# Side-chain changes in a nanobody against an archaeal DUF424 family protein

A phenylalanine on a helix stands out in a site built mostly of strands and loops on the target, a DUF424 family protein from Archaea. The binder modelled against this site was a nanobody (VHH). All structures and binding outcomes here were computed predictions, and none was measured experimentally.

Target sequence: MYVKIHPSGEKEVVAICDEVLIGKKLTQGELELNISESFYKGDKKSVEEVKEIMLASKNLNLVGEETIALAINLKILDKENIIEVCGVEHAQLFSN

Starting nanobody: EVQLVESGGGLVQPGGSLRLSCAASGFLDPDSYLSWVRQAPGKGLEWVSYIDQFAILINYADSVKGRFTISRDNSKNTLYLQMNSLRAEDTASYYCARGHQGDTDIDVWGQGTLVTVSS

Predicted structure:
């Protein structure tokens, strides 16, 4: 999984993405999901590293089946907060 | 404090194009989104398009999908609406608006820019 950390003022957003999805631009109905390299293509991390990052992070931006399944398994993400565009799952978590 | 200022409105013939801009000042939180909302003369507000802070998730009203493109340039803190294949029913004041994910309320509005589509 790719992990990239984005500063946003005094806060940060951690972008986590399944590797195979990088660069895809998906459109279904009214929704467009842009899986841009500039936002998602960070460092490759192991599943264990990603678990630690997810649990330590307040603001998460998640794309892909593997990434979403991990967040659900850690119980930091409810299934009802997941959107799907062309079979690709996406969720955003904010802890403010 | 966040302020939004629209520009780029004007008179255009049917089938024509316009590009609206919305200059944002101040800091936008990670959960912020920006929208274009329009109001035709004598009508209520109609949501047009939505873009999150990082341009990852984008949404369009059915009435404009395929004709309008929302985008943003975070280095300039500016939101854009490219409007193509304009129709008379697109005549409206167009507003830039800021909200937060998970909340239906808009907490910052621009002053609007008028678009008139007429032959």

Residues are numbered sequentially along each chain, not by an antibody scheme. In the starting model, the nanobody's CDR2 loop covered that phenylalanine, target Phe39, and ran alongside a target strand. Binder Ile56, Ile58 and Tyr60 made backbone hydrogen bonds with target Asn34, Glu32 and Glu30, respectively, while CDR1 and CDR3 met at target Phe94. Each trial altered the best design so far, called the incumbent, and was compared with it.

## Trial 1: Phe54Leu

Phe54 in CDR2, which lay against target Val13 and Phe39, was changed to leucine. Predicted affinity fell, and the starting design remained the incumbent. The variant could not be placed reliably on the target. Leucine is hydrophobic but smaller, and probably covered this patch less well than the aromatic ring.

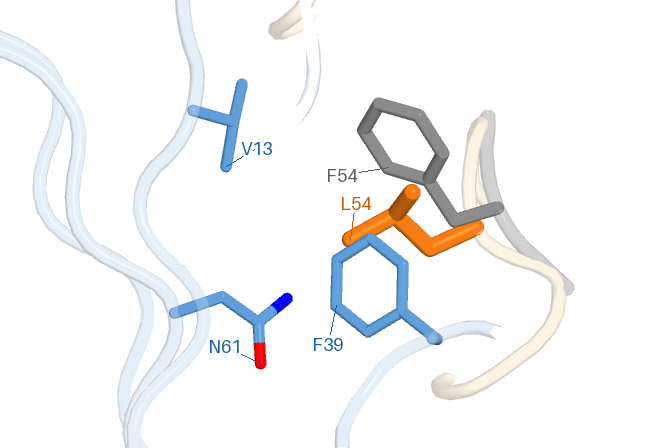
Phe54Leu laid onto the earlier design's pose, with the old side chain in gray, the new one in orange, and target Val13, Phe39 and Asn61 in blue. These views use one predicted model apiece and draw its polar contacts as dashes; the description keeps to bonds found in a majority of the models.

## Trial 2: Gln53His

Histidine replaced Gln53, a CDR2 residue hydrogen-bonded to target Ser8. The change was predicted to boost binding greatly and was carried forward. His53 only grazed Ser8, so the contacts did not explain the gain, although they suggested that the original hydrogen bond was dispensable.

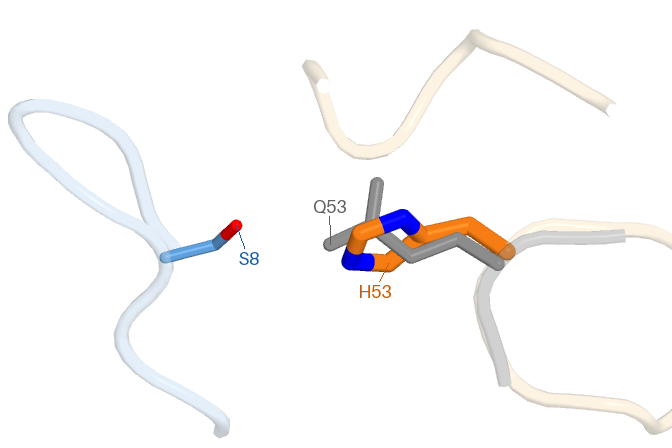
Gln53His beside target Ser8.

## Trial 3: Leu28Ile

Leu28 in CDR1, in marginal contact with target Ser8, became its isomer isoleucine. The variant was predicted to bind worse and was dropped. Ile28 made no consistent contact with the target. Branching nearer the backbone may have disturbed the loop, but the contacts offered little evidence.

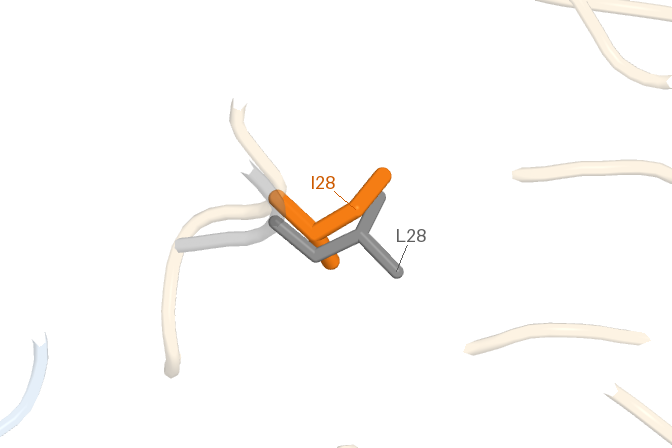
Leu28Ile, with no target residue near enough to be drawn.

## Trial 4: Pro30Lys and Asp52Asn

Pro30 in CDR1, resting on target Ser8, Lys11 and Val13, became lysine, while Asp52 in CDR2, hydrogen-bonded to target Gln92, became asparagine. Predicted affinity fell sharply, and neither change was kept. No reliable complex emerged. A positive charge near Lys11, a looser loop or a weaker hydrogen-bond acceptor for Gln92 could each have contributed, and the trial could not separate them.

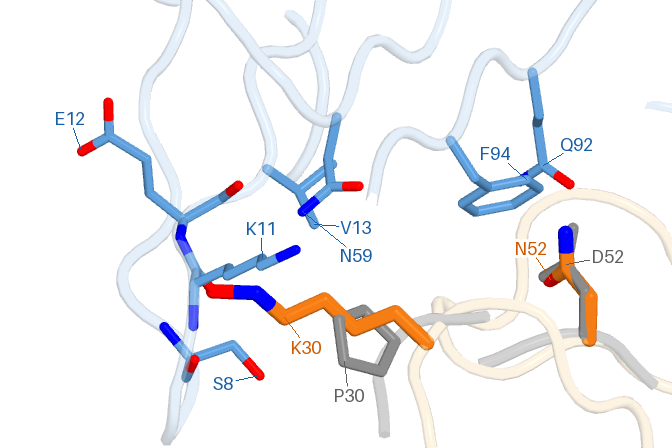
Pro30Lys and Asp52Asn with target residues including Ser8, Lys11, Val13 and Gln92.

## Trial 5: Ile56Asn

Asparagine replaced Ile56 in CDR2, whose backbone paired with target Asn34 and whose side chain met target Phe39 and Tyr40. The change was computed to be strongly unfavorable, so isoleucine stayed. The variant's position on the target was uncertain. A polar amide is costly to bury and was probably a poor partner for the aromatic rings.

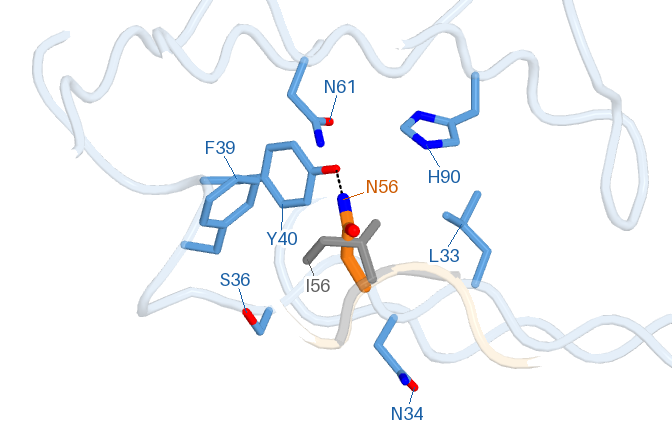
Ile56Asn with target Asn34, Phe39, Tyr40 and their neighbors.

## Trial 6: Gln101Val

In CDR3, Gln101 leaned on target Phe94 and was changed to valine. Predicted affinity rose, making this variant the incumbent. Val101 touched the same residue, so the gain plausibly came from presenting a wholly nonpolar side chain to the phenyl ring.

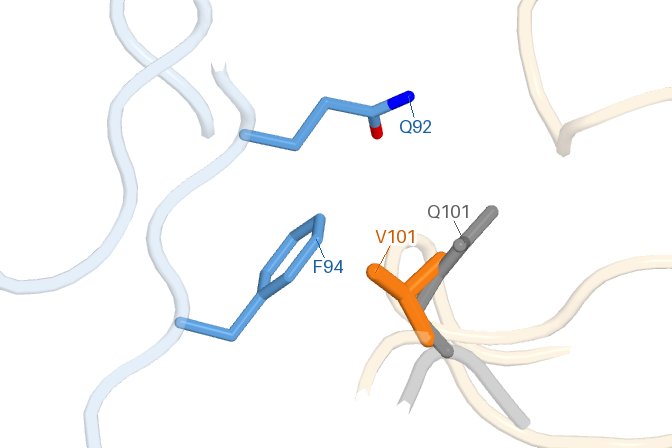
Gln101Val near target Gln92 and Phe94.

## Trial 7: Leu57Tyr

Leu57 in CDR2, which contacted target Ile83, became tyrosine. This was predicted to diminish binding severely, and leucine was retained. With no trustworthy model of the complex, the new contacts were unknown. The longer, rigid ring and its hydroxyl may not have fitted a space suited to an aliphatic side chain.

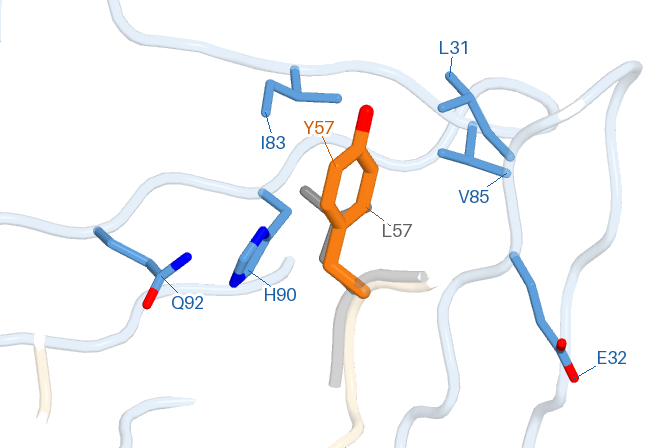
Leu57Tyr among target residues including Leu31, Ile83, His90 and Gln92.

## Trial 8: Val101Ser

Serine replaced Val101, the CDR3 residue lying against target Phe94. The variant was predicted to bind worse, and the incumbent stood. Ser101 still reached Phe94, but a small polar side chain presumably buried less of the ring. This agreed with the earlier preference for valine over glutamine.

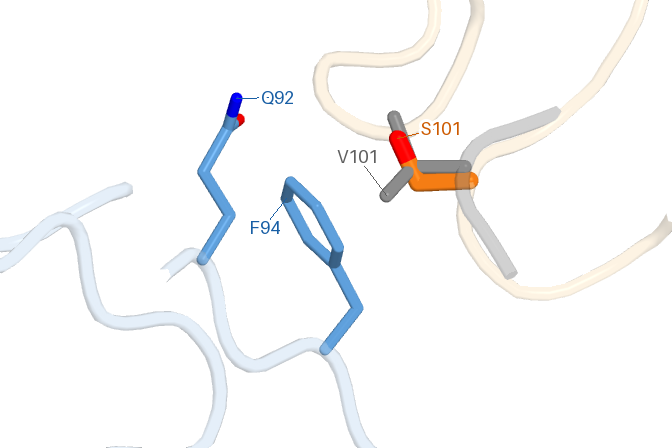
Val101Ser near target Gln92 and Phe94.

## Trial 9: Ile56Val and Val101Trp

Ile56, engaged with target Asn34, Phe39 and Tyr40, was shortened to valine, and Val101, on target Phe94, was enlarged to tryptophan. The pair was computed to be favorable, and both changes entered the incumbent.

Val56 preserved the backbone pairing and aromatic contacts, while Trp101 spread across target Ile83, Gln92 and Phe94. Binder Leu57 switched from target Ile83 to Leu31, and binder Phe54 gained contact with target His6. The indole's broader coverage was a plausible contributor, but neither change was tested alone.

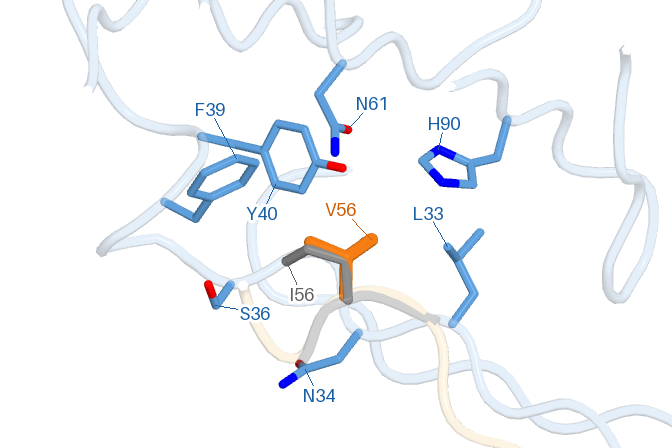
Ile56Val with target Asn34, Phe39, Tyr40 and their neighbors.

## Trial 10: Pro30Ile

Isoleucine replaced Pro30 in CDR1, where it touched target Ser8, Lys11 and Val13. Predicted affinity was essentially unchanged, and proline stayed. Ile30 kept Lys11 and Val13, lost Ser8, and reached the target's Asn59 and Phe94. The exchanged contacts may have balanced out, and the proline ring itself appeared unnecessary.

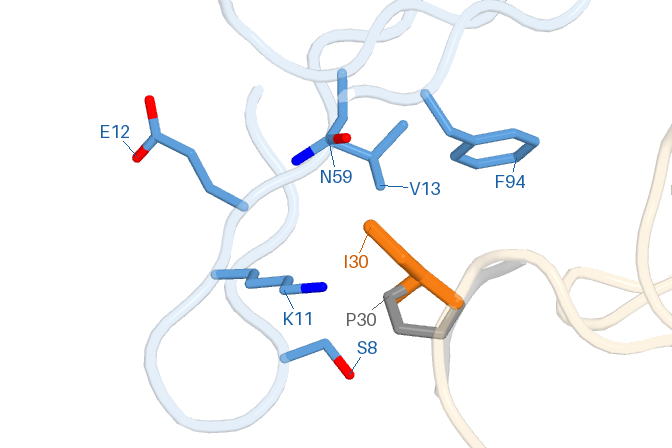
Pro30Ile with target residues including Ser8, Lys11, Val13, Asn59 and Phe94.

## Trial 11: His53Phe

His53 in CDR2, which only brushed target Ser8, became phenylalanine. The change was computed to be neutral and was not adopted. Phe53 made similarly faint contact with Ser8. Since the two rings performed alike and histidine had outdone glutamine, an aromatic residue might support the loop's shape, though the contacts could not establish this.

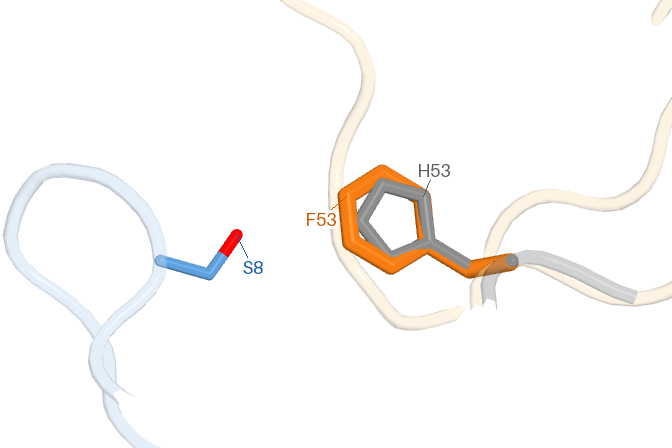
His53Phe beside target Ser8.

## Trial 12: Asp31Tyr and Ile58Trp

Asp31 in CDR1, against target Phe94, became tyrosine, and Ile58 in CDR2, paired through its backbone with target Glu32, became tryptophan. The variant was predicted to bind far worse and was discarded. No dependable binding arrangement was found. Added bulk could have crowded Phe94 or disrupted the strand pairing, and either change, or both, might have been responsible.

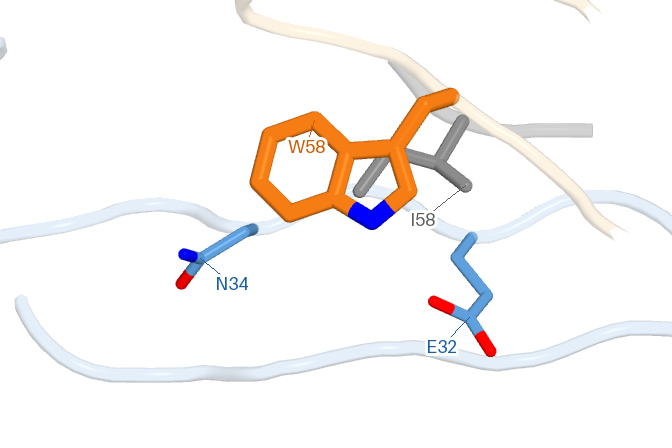
Ile58Trp near target Glu32 and Asn34.

## Trial 13: His100Lys and Trp101Tyr

Within CDR3, His100, which had no persistent target contact, became lysine, and Trp101, spanning target Ile83, Gln92 and Phe94, became tyrosine. Predicted affinity fell, leaving the incumbent in place.

Lys100 also lacked a steady partner. Tyr101 retained Gln92 and Phe94 but lost Ile83, and binder Leu57 returned from target Leu31 to Ile83. Reduced coverage by the smaller ring was a possible cause, although this trial could not exclude an effect of the added charge.

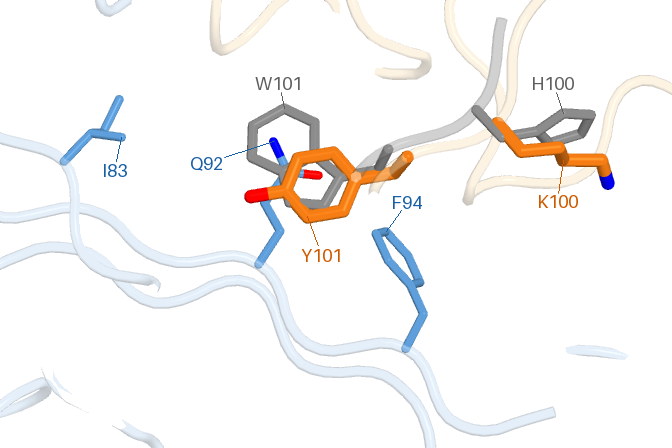
His100Lys and Trp101Tyr with target Ile83, Gln92 and Phe94.

## Trial 14: Leu57Glu

Glutamate replaced Leu57, which in the incumbent lay against target Leu31. The change was computed to be highly unfavorable and was rejected. Glu57 contacted target Ile83 instead. Binder Trp101 lost Ile83 and binder Phe54 lost target His6, while binder Lys65 gained packing against target Gly29. A carboxylate in these hydrophobic surroundings probably paid heavily for shedding water. Together with the tyrosine result, this pointed to a need for a nonpolar residue of moderate size.

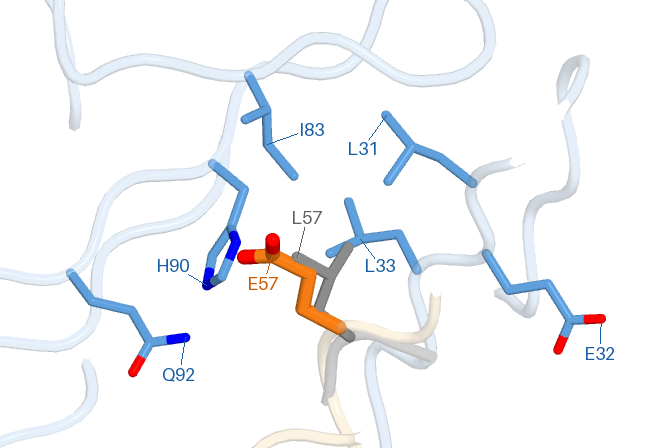
Leu57Glu among target residues including Leu31, Glu32, Leu33 and Ile83.

## Trial 15: Trp101Tyr

Trp101, covering target Ile83, Gln92 and Phe94, was changed to tyrosine with His100 left intact. This was predicted to diminish binding, and tryptophan was kept. Tyr101 again held Gln92 and Phe94 but not Ile83, which binder Leu57 picked up. Tyrosine thus caused a loss without the lysine of trial 13, likely because it offered less nonpolar surface than the indole.

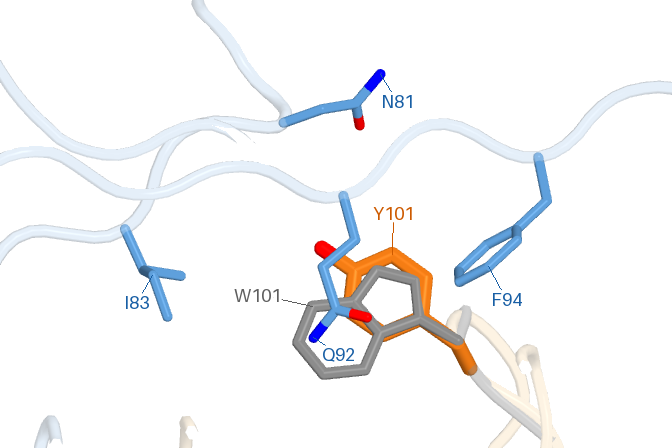
Trp101Tyr with target Asn81, Ile83, Gln92 and Phe94.

## Trial 16: Ile58Leu

Leucine replaced Ile58, the CDR2 residue whose backbone bonded to that of target Glu32. The variant was predicted to bind about as well as the incumbent, which was retained. Leu58 made the same hydrogen bond. Because the interaction ran through the main chain, a similar side chain could apparently serve equally well.

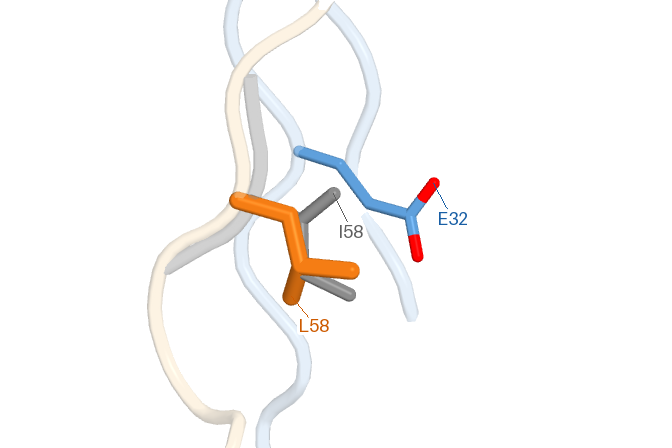
Ile58Leu beside target Glu32.

## Trial 17: Asn59Trp

The binder's Asn59 in CDR2, hydrogen-bonded to target Glu30, became tryptophan. Predicted affinity rose, and the variant became the incumbent. Trp59 gave up that bond and lay across target Glu30 and Leu31. Binder Asp62, in the framework, gained packing and a backbone hydrogen bond with Glu30. The broad ring probably buried more surface and helped seat this end of the paired strands.

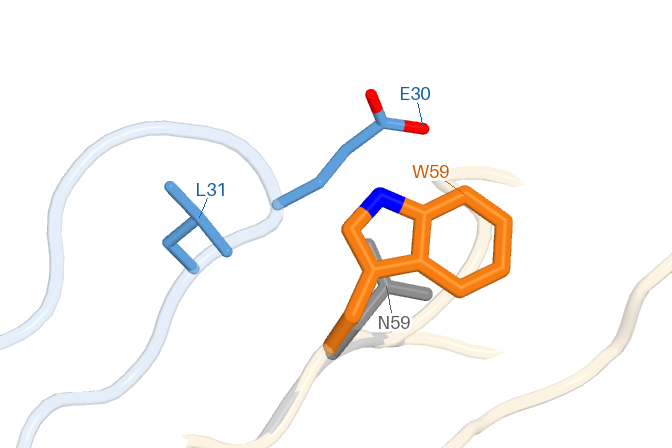
Asn59Trp near target Glu30 and Leu31.

## The final design and the target's preferences

The best design overall came from trial 17. It differed from the start by Gln53His, Ile56Val, Asn59Trp and Gln101Trp, and was predicted to bind far better, with a confidently modelled interface.

Final nanobody: EVQLVESGGGLVQPGGSLRLSCAASGFLDPDSYLSWVRQAPGKGLEWVSYIDHFAVLIWYADSVKGRFTISRDNSKNTLYLQMNSLRAEDTASYYCARGHWGDTDIDVWGQGTLVTVSS

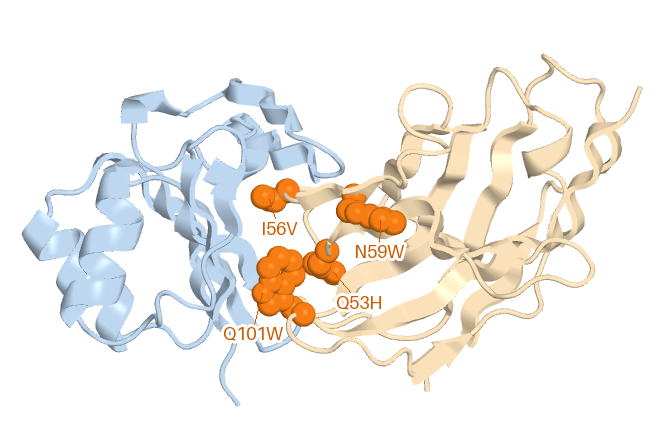
The whole final complex, with the target in pale blue, the binder in pale orange, and side chains that differ from the start as orange spheres.

The predictions favored a binder whose backbone at positions 56, 58 and 60 paired with target Asn34, Glu32 and Glu30, with hydrophobic packing around that pairing. The preferred side chains were phenylalanine at 54 against target His6, Val13 and Phe39, valine or isoleucine at 56 against Phe39 and Tyr40, and leucine at 57 against Leu31. Tryptophan was favored at 59, over target Glu30 and Leu31, and at 101, across Ile83, Gln92 and Phe94.

Binder position 53 favored histidine or phenylalanine, for reasons the contacts left unclear. Position 30 accepted proline or isoleucine, and position 58 isoleucine or leucine. Binder Asp52 kept its hydrogen bond to target Gln92, although its importance was never isolated.

Above all, the predictions argued against a polar residue at 56 and a charged or bulky one at 57. Pro30Lys with Asp52Asn, and Asp31Tyr with Ile58Trp, were strongly disfavored as pairs. Lesser but clear losses in predicted affinity followed isoleucine at 28, leucine at 54, and a move to a smaller, more polar side chain at 101.